# Designing a minibinder for a cupin domain

The target is a cupin type-2 domain-containing protein from the Terrabacteria group. All structures here are predicted, and every outcome is computed from them rather than measured.

Target sequence: MPHTVITDLAETVTIQPGAVVSKVVHRDEDLDISVFGFDAGEALTEHTASRTAIVQVLEGRLRFTADGEDLDAGPGFWLHMTPGTPHALEAVEPTLMLLTLVRPA

Starting design: MSNFELFEKLKEIAEKYKDYDGVRVEKRPDGTAYMYVENDDLKMRFEPPTFVVERASKKGKKIATKILFLFLELLN

Co-folded model of the target and the binder:
């Protein structure tokens, strides 16, 4: 059976000064994986996703808001959000974030 | 997703923003497609699989976030 390996997610995206960069690094019938690179102060404004989302921080630190709760998201952060959960985030320092979007069965 | 399907999907997103200044969808000679927005509020590009926001005002950040998640839904 096939499998996919990415040995270092942090190397897939380079943080660019003044920018937000994202890259879809894997997609299959079960899920998408994207890596985001935020320079300090960069943000995604409040939004929802139509799919289940898992957010992880690989490096750096986010100020993350989900369902109105403010969360301090440093390395090792793991958050599961059901579809439609309002959320926003801002990078306190240069940050690499992993986003997993899960497809319904 | 084929280059043709991607180009058509990008045009759908651009149509939602047809009244927003500086929105373009273009196809390169090799058939790959991209979307670009540049105006006073926002400078961004989507060249799959990569999305970049180079500059955004507060309003531009809201629009860029919405466009990003439309792109992520395209990749379903």
């Amino acid at each position: 059976m096939p499998h996919t390996v990415i040995t270092d997610l942090a190397e897939t995206v380079t943080i660019q000064p003044g920018a937000v960069v994202s890259k879809v690094v894997h997609r299959d019938e079960d899920l998408d994986i994207s890596v985001f690179g935020f320079d300090a102060g960069e943000a995604l404004t409040e939004h929802t996703a139509s799919r289940t989302a898992i957010v992880q921080v690989l490096e750096g630190r986010l100020r993350f808001t989900a369902d109105g709760e403010d969360l301090d998201a440093g390395p090792g952060f793991w958050l599961h959000m059901t579809p439609g959960t309002p959320h926003a985030l801002e990078a306190v320092e240069p940050t690499l974030m992993l986003l997993t979007l899960v497809r319904p069965a | 997703m084929s280059n043709f399907e991607l180009f058509e999907k990008l045009k759908e997103i651009a149509e939602k923003y047809k009244d927003y200044d500086g929105v373009r969808v273009e196809k390169r000679p090799d058939g790959t497609a991209y979307m670009y927005v540049e105006n006073d509020d926002l400078k961004m590009r989507f060249e799959p699989p990569t999305f970049v926001v180079e500059r955004a005002s507060k309003k531009g950040k809201k629009i860029a976030t919405k466009i990003l998640f439309l792109f992520l839904e395209l990749l379903n």

The 76-residue binder lays its fourth strand along a target strand, with Pro49 (just before the strand), Phe51 and Val53 making backbone hydrogen bonds to target Val24, Ser22 and Val20. Its second helix rests on target Phe36, Thr45, His47 and Leu99, and its C-terminal end reaches target Arg27 and Arg103.

Each trial mutates the parent sequence, the best binder design so far. Mutations are carried forward only when predicted binding improves.

## The second helix

Binder Glu73 hydrogen-bonds to target Ser50, while Leu75 rests on target Arg27 and bonds through its backbone to Arg27 and Arg103. How would Glu73→His + Leu75→Val change the interaction? It is predicted to weaken it greatly. His73 still bonds to Ser50, but Val75 loses the backbone bonds. Valine, a poor helix former, may distort the helix end, though neither mutation is isolated.

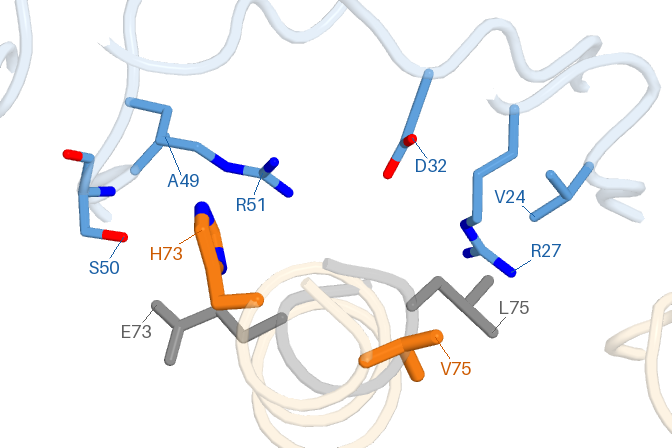
Glu73→His + Leu75→Val near target Arg27, Ala49 and Ser50, with old side chains gray, new ones orange and target residues blue. Throughout, dashed lines are the polar contacts of just the one model drawn; some don't hold up in repeat predictions, and the text doesn't count them.

Binder Glu8, in the first helix, has no steady target contact, and Lys62 lies against target Thr45. How does Glu8→Lys + Lys62→Glu compare with the parent sequence? Predicted binding is about the same. Lys8 makes no lasting contact and Glu62 still meets Thr45, suggesting that this contact does not depend on charge.

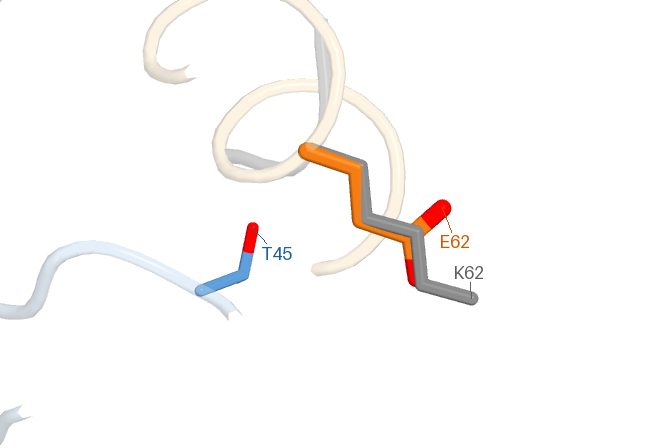
Lys62→Glu beside target Thr45.

Binder Glu54 grazes target Gly18 and Ala19, and Leu68 sits against target Phe36. Is Glu54→Met + Leu68→Asn a poorer binder? Yes, it is predicted to be poorer. Met54 only brushes Gly18, while Asn68 keeps Phe36 and hydrogen-bonds to target Ser22. That bond may not repay placing a polar amide against an aromatic ring, though Met54 could also contribute.

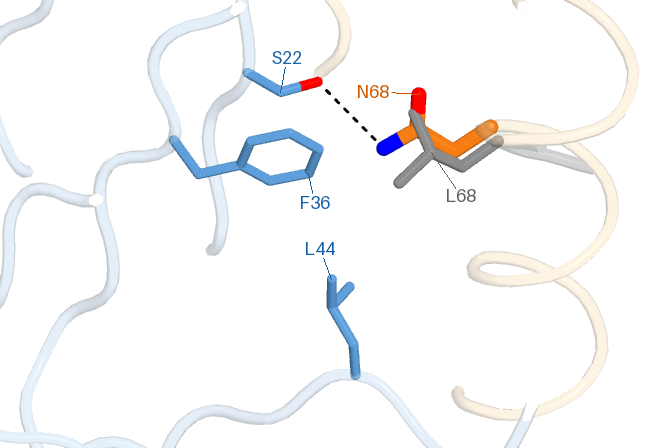
Leu68→Asn with target Ser22, Phe36 and Leu44.

## The paired strand and its surroundings

Binder Val52 leans on target Val21, and Lys62 on target Thr45. Is Val52→Gly + Lys62→Thr beneficial, detrimental or neutral? It is strongly detrimental in the prediction. The variant cannot be placed reliably on the target, so its contacts are unknown. Glycine may loosen the strand, and threonine may unsettle the helix.

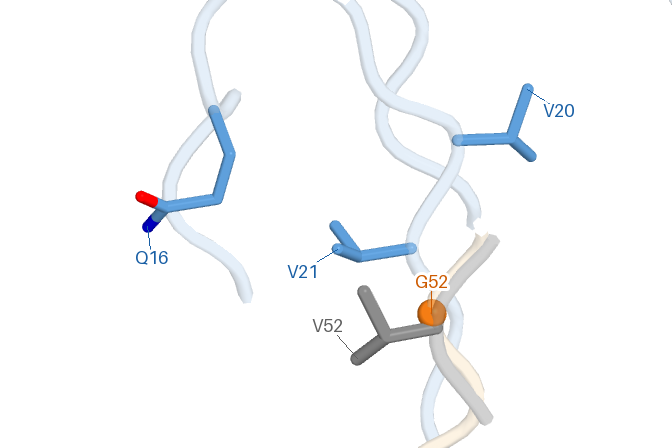
Val52→Gly near target Val20 and Val21.

Binder Pro48, in the loop before the strand, has no lasting target contact. What would Pro48→Asp do to the interaction? It is expected to strengthen it, and this variant becomes the parent sequence. Asp48 forms a salt bridge with target Arg27, and binder Asn76 gains a backbone bond to target Arg103 as Leu75 loses its bond to Arg27. The charge pair may help, as may freeing the loop from proline.

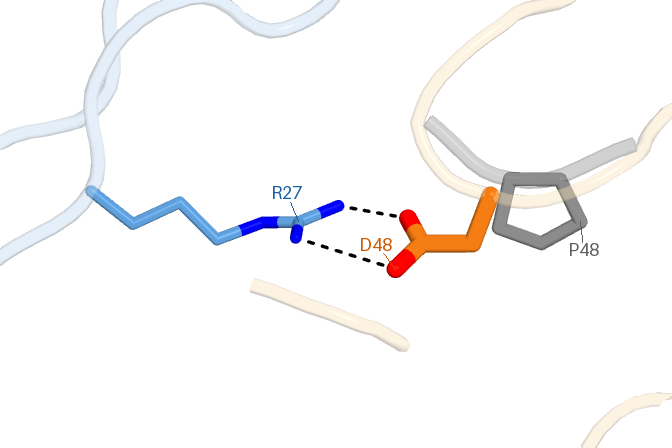
Pro48→Asp beside target Arg27.

Binder Phe51 pairs through its backbone with target Ser22, and Arg55 has no steady contact. How does Phe51→Ile + Arg55→Asn bind relative to the parent sequence? It is predicted to bind more tightly, and both mutations are kept. Ile51 preserves the pairing and Asn55 just reaches target Gly18. These contacts do not explain the gain, though isoleucine's preference for strands might.

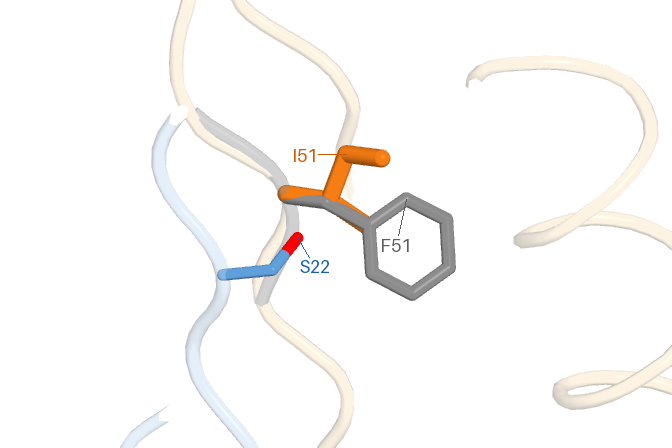
Phe51→Ile beside target Ser22.

Binder Ile51 pairs with target Ser22, and Leu68 touches target Phe36. Does Ile51→Leu + Leu68→Tyr make a poorer binder? Yes, according to the prediction. Leu51 keeps the pairing, and Tyr68 adds target Leu44 and a hydrogen bond to the target's Val20 backbone. However, binder Thr65, Leu72 and Glu73 lose contacts, suggesting that the large ring displaces the helix.

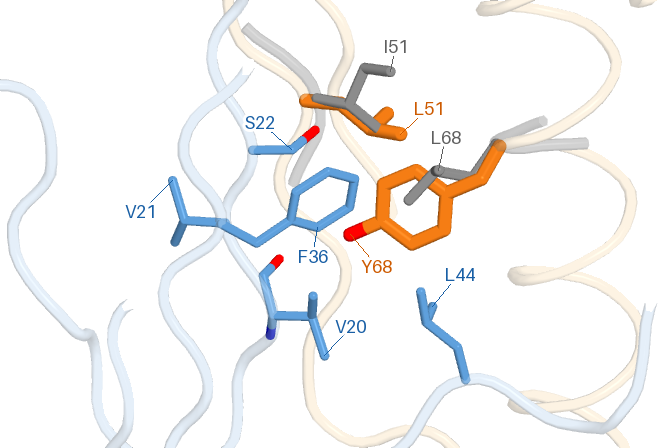
Ile51→Leu + Leu68→Tyr with target Val20, Ser22, Phe36 and Leu44.

Binder Val52 rests against target Val21. Would Val52→Thr help, hurt or be neutral? It is neutral in the prediction. Thr52 only skims target Val20 and Val21, so close packing here seems dispensable. Threonine's branched shape, like valine's, probably supports the strand.

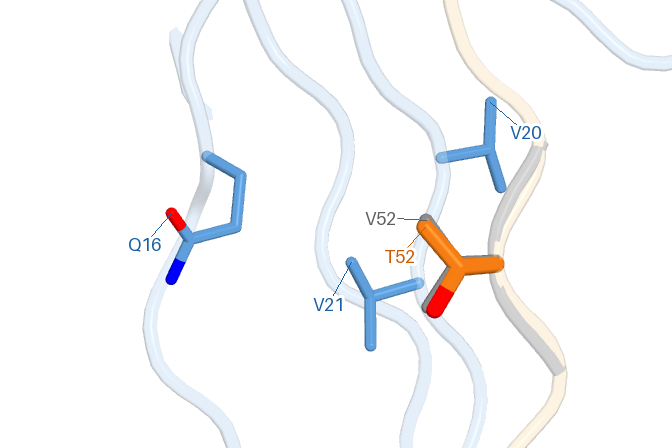
Val52→Thr near target Val20 and Val21.

Binder Val53 pairs with target Val20, while Thr65 nestles against target Leu44 and His47 and bonds to the Thr45 backbone. How would Val53→Trp + Thr65→Gly alter the interaction? It would weaken it sharply, by prediction. Trp53 keeps the pairing and packs against Val20 and Leu44, but Gly65 hardly meets the target and binder Lys62 leaves Thr45. Losing threonine's anchor is a likely cause, although tryptophan may also crowd the site.

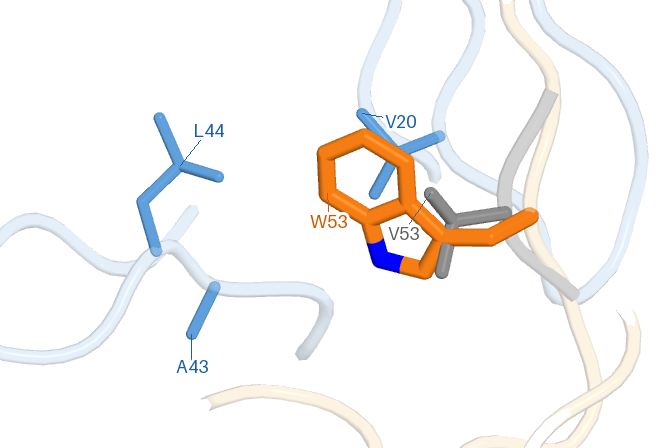
Val53→Trp with target Val20, Ala43 and Leu44.

## Across the strand, helix and tail

Binder Ile51 pairs with target Ser22, and Glu73 lies on target Ala49 and Ser50, bonding to the serine's side chain and backbone. How does Ile51→Leu + Glu73→Asp compare with the parent sequence? It is expected to bind about as well. Leu51 stays paired, and the shorter Asp73 retains only side-chain bonding to Ser50. Leucine's apparent tolerance here points to Tyr68 as the earlier problem.

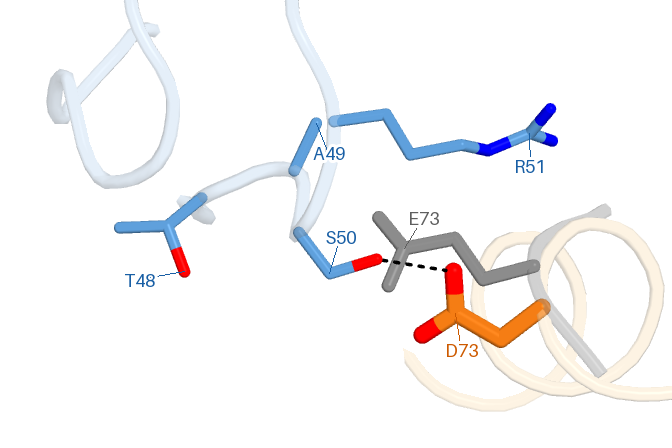
Glu73→Asp near target Ala49, Ser50 and Arg51.

Binder Asp48 forms a salt bridge with target Arg27, and Leu68 contacts target Phe36. Is Asp48→Leu + Leu68→Ile a poorer binder? No, it is predicted to be equivalent. Ile68 keeps Phe36, while Leu48 makes no steady contact. Binder Leu75 takes up contact with Arg27, perhaps compensating, so the salt bridge appears replaceable.

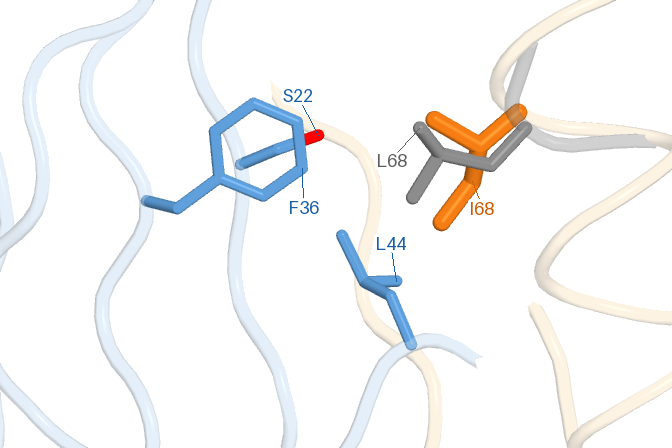
Leu68→Ile with target Ser22, Phe36 and Leu44.

Binder Val53 pairs with target Val20, while Asn76 hydrogen-bonds to target Arg27 and Arg103 and touches Asp32. Is Val53→Pro + Asn76→Tyr beneficial, detrimental or neutral? The predicted effect is severely detrimental. Tyr76 lies against both arginines but loses the Arg27 bond. Pro53 no longer pairs with Val20, and binder Pro49 and Asp48 lose their links to target Val24 and Arg27. Proline lacks a backbone NH and probably disrupts the strand, though Tyr76 may share the blame.

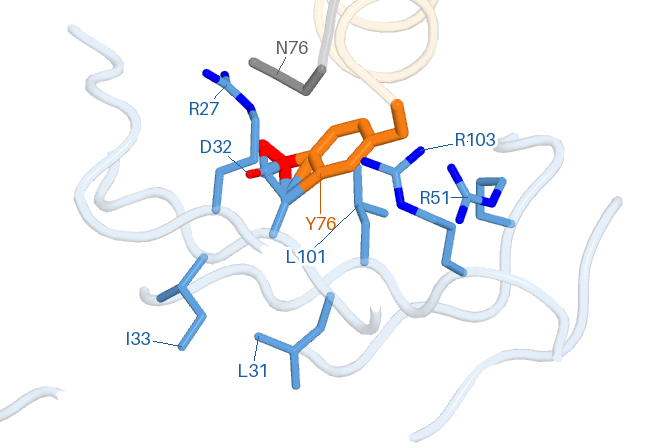
Asn76→Tyr with target Arg27, Asp32 and Arg103.

Binder Asp48 pairs its charge with target Arg27, and Leu68 meets target Phe36. What would Asp48→Gly + Leu68→Tyr do to the interaction? It is predicted to weaken it greatly. The salt bridge disappears, Tyr68 spreads over target Ser22, Phe36 and Leu44, and binder Phe69 leaves target Ala49 and Leu99. Tyrosine again seems too bulky, and a more flexible loop may add to the cost.

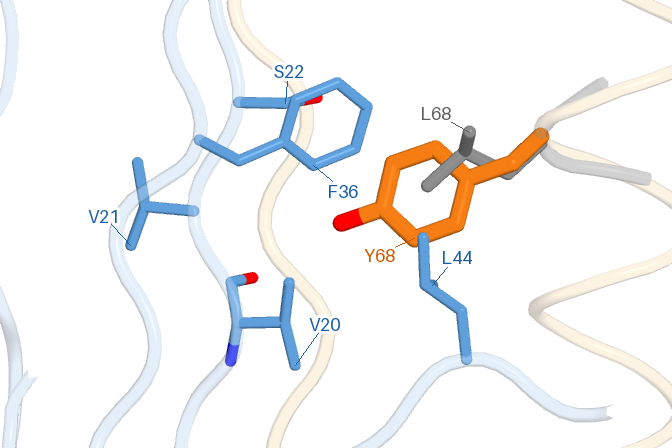
Leu68→Tyr with target Ser22, Phe36 and Leu44.

Binder Val52 touches target Val21, and Phe69 fits against target His47, Ala49 and Leu99. How does Val52→Thr + Phe69→Met bind compared with the parent sequence? It binds more tightly in the prediction and becomes the new parent sequence. Thr52 only brushes the target, while Met69 keeps His47 and Ala49 but drops Leu99. Since Val52→Thr alone was neutral, methionine probably supplies the gain, perhaps by fitting more easily than a rigid ring.

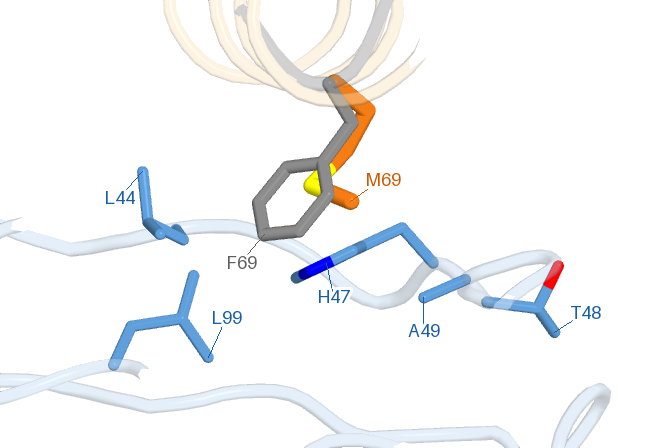
Phe69→Met with target His47, Ala49 and Leu99.

Binder Glu54 lightly touches target Gly18 and Ala19. Does Glu54→Gln give a poorer binder? No, predicted binding is comparable. Gln54 grazes the same residues, so charge seems unimportant at this margin of the interface.

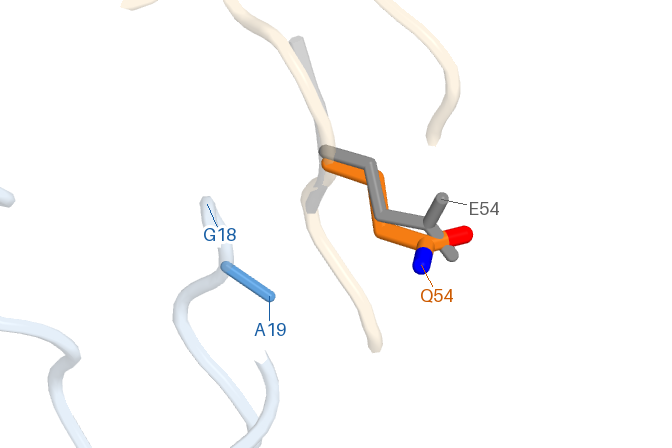
Glu54→Gln near target Gly18 and Ala19.

Binder Glu73 rests on target Ala49 and Ser50 and hydrogen-bonds to the serine. Would Glu73→Met help, hurt or be neutral? The prediction is neutral. Met73 gives up the hydrogen bonding but extends its packing to target Arg51 and Leu101, apparently an even trade.

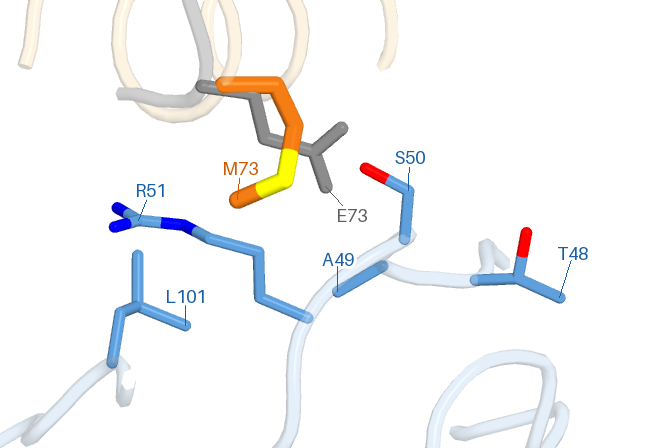
Glu73→Met with target Ala49, Ser50, Arg51 and Leu101.

Binder Leu72 bonds through its backbone to target Arg51, and Asn76 engages target Arg27, Asp32 and Arg103. How would Leu72→Val + Asn76→Ala change the interaction? It is expected to weaken it. Both smaller residues make only glancing contacts, and binder Asp48 loses its salt bridge. The helix end probably sits less securely, but the mutations' effects cannot be separated.

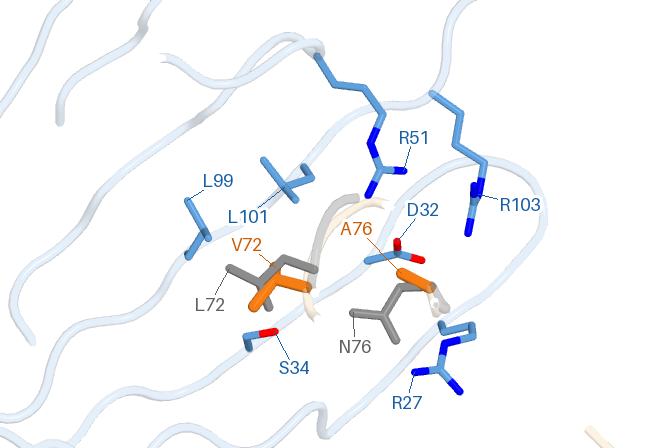
Leu72→Val + Asn76→Ala with target Arg27, Asp32, Arg51 and Arg103.

## The whole interface

The best design carries Pro48→Asp + Phe51→Ile + Val52→Thr + Arg55→Asn + Phe69→Met. It is predicted to bind far better than the starting design, with a confidently modelled interface.

Final design: MSNFELFEKLKEIAEKYKDYDGVRVEKRPDGTAYMYVENDDLKMRFEDPTITVENASKKGKKIATKILMLFLELLN

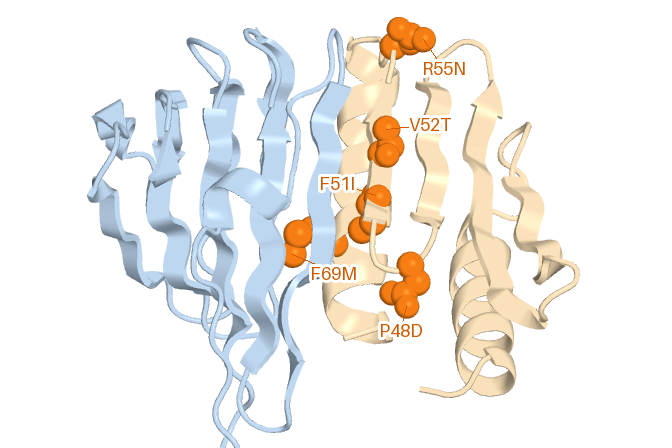
The final complex, with the target pale blue, the binder pale orange and side chains that differ from the start as orange spheres.

The predictions favor an intact backbone pairing between binder positions 49, 51 and 53 and target Val24, Ser22 and Val20. Isoleucine or leucine suits 51, valine or threonine suits 52, and valine serves at 53. Aspartate at 48 complements target Arg27, though its salt bridge is not essential.

Along the binder's helix, they favor Thr65 against target Leu44, Thr45 and His47, a medium aliphatic residue at 68 against target Phe36, and methionine at 69 against target His47 and Ala49. Leu72, Leu75 and Asn76 are worth keeping near the target's arginines. Position 73 accepts acidic side chains or methionine, and charge seems to matter little at 54 and 62.

The changes to avoid, all seen only in paired mutations, are glycine or proline in the paired strand, glycine at 65, tyrosine or asparagine at 68, and shortened side chains at 72, 75 and 76. Added contacts do not appear to help when they cost the strand or helix its fit.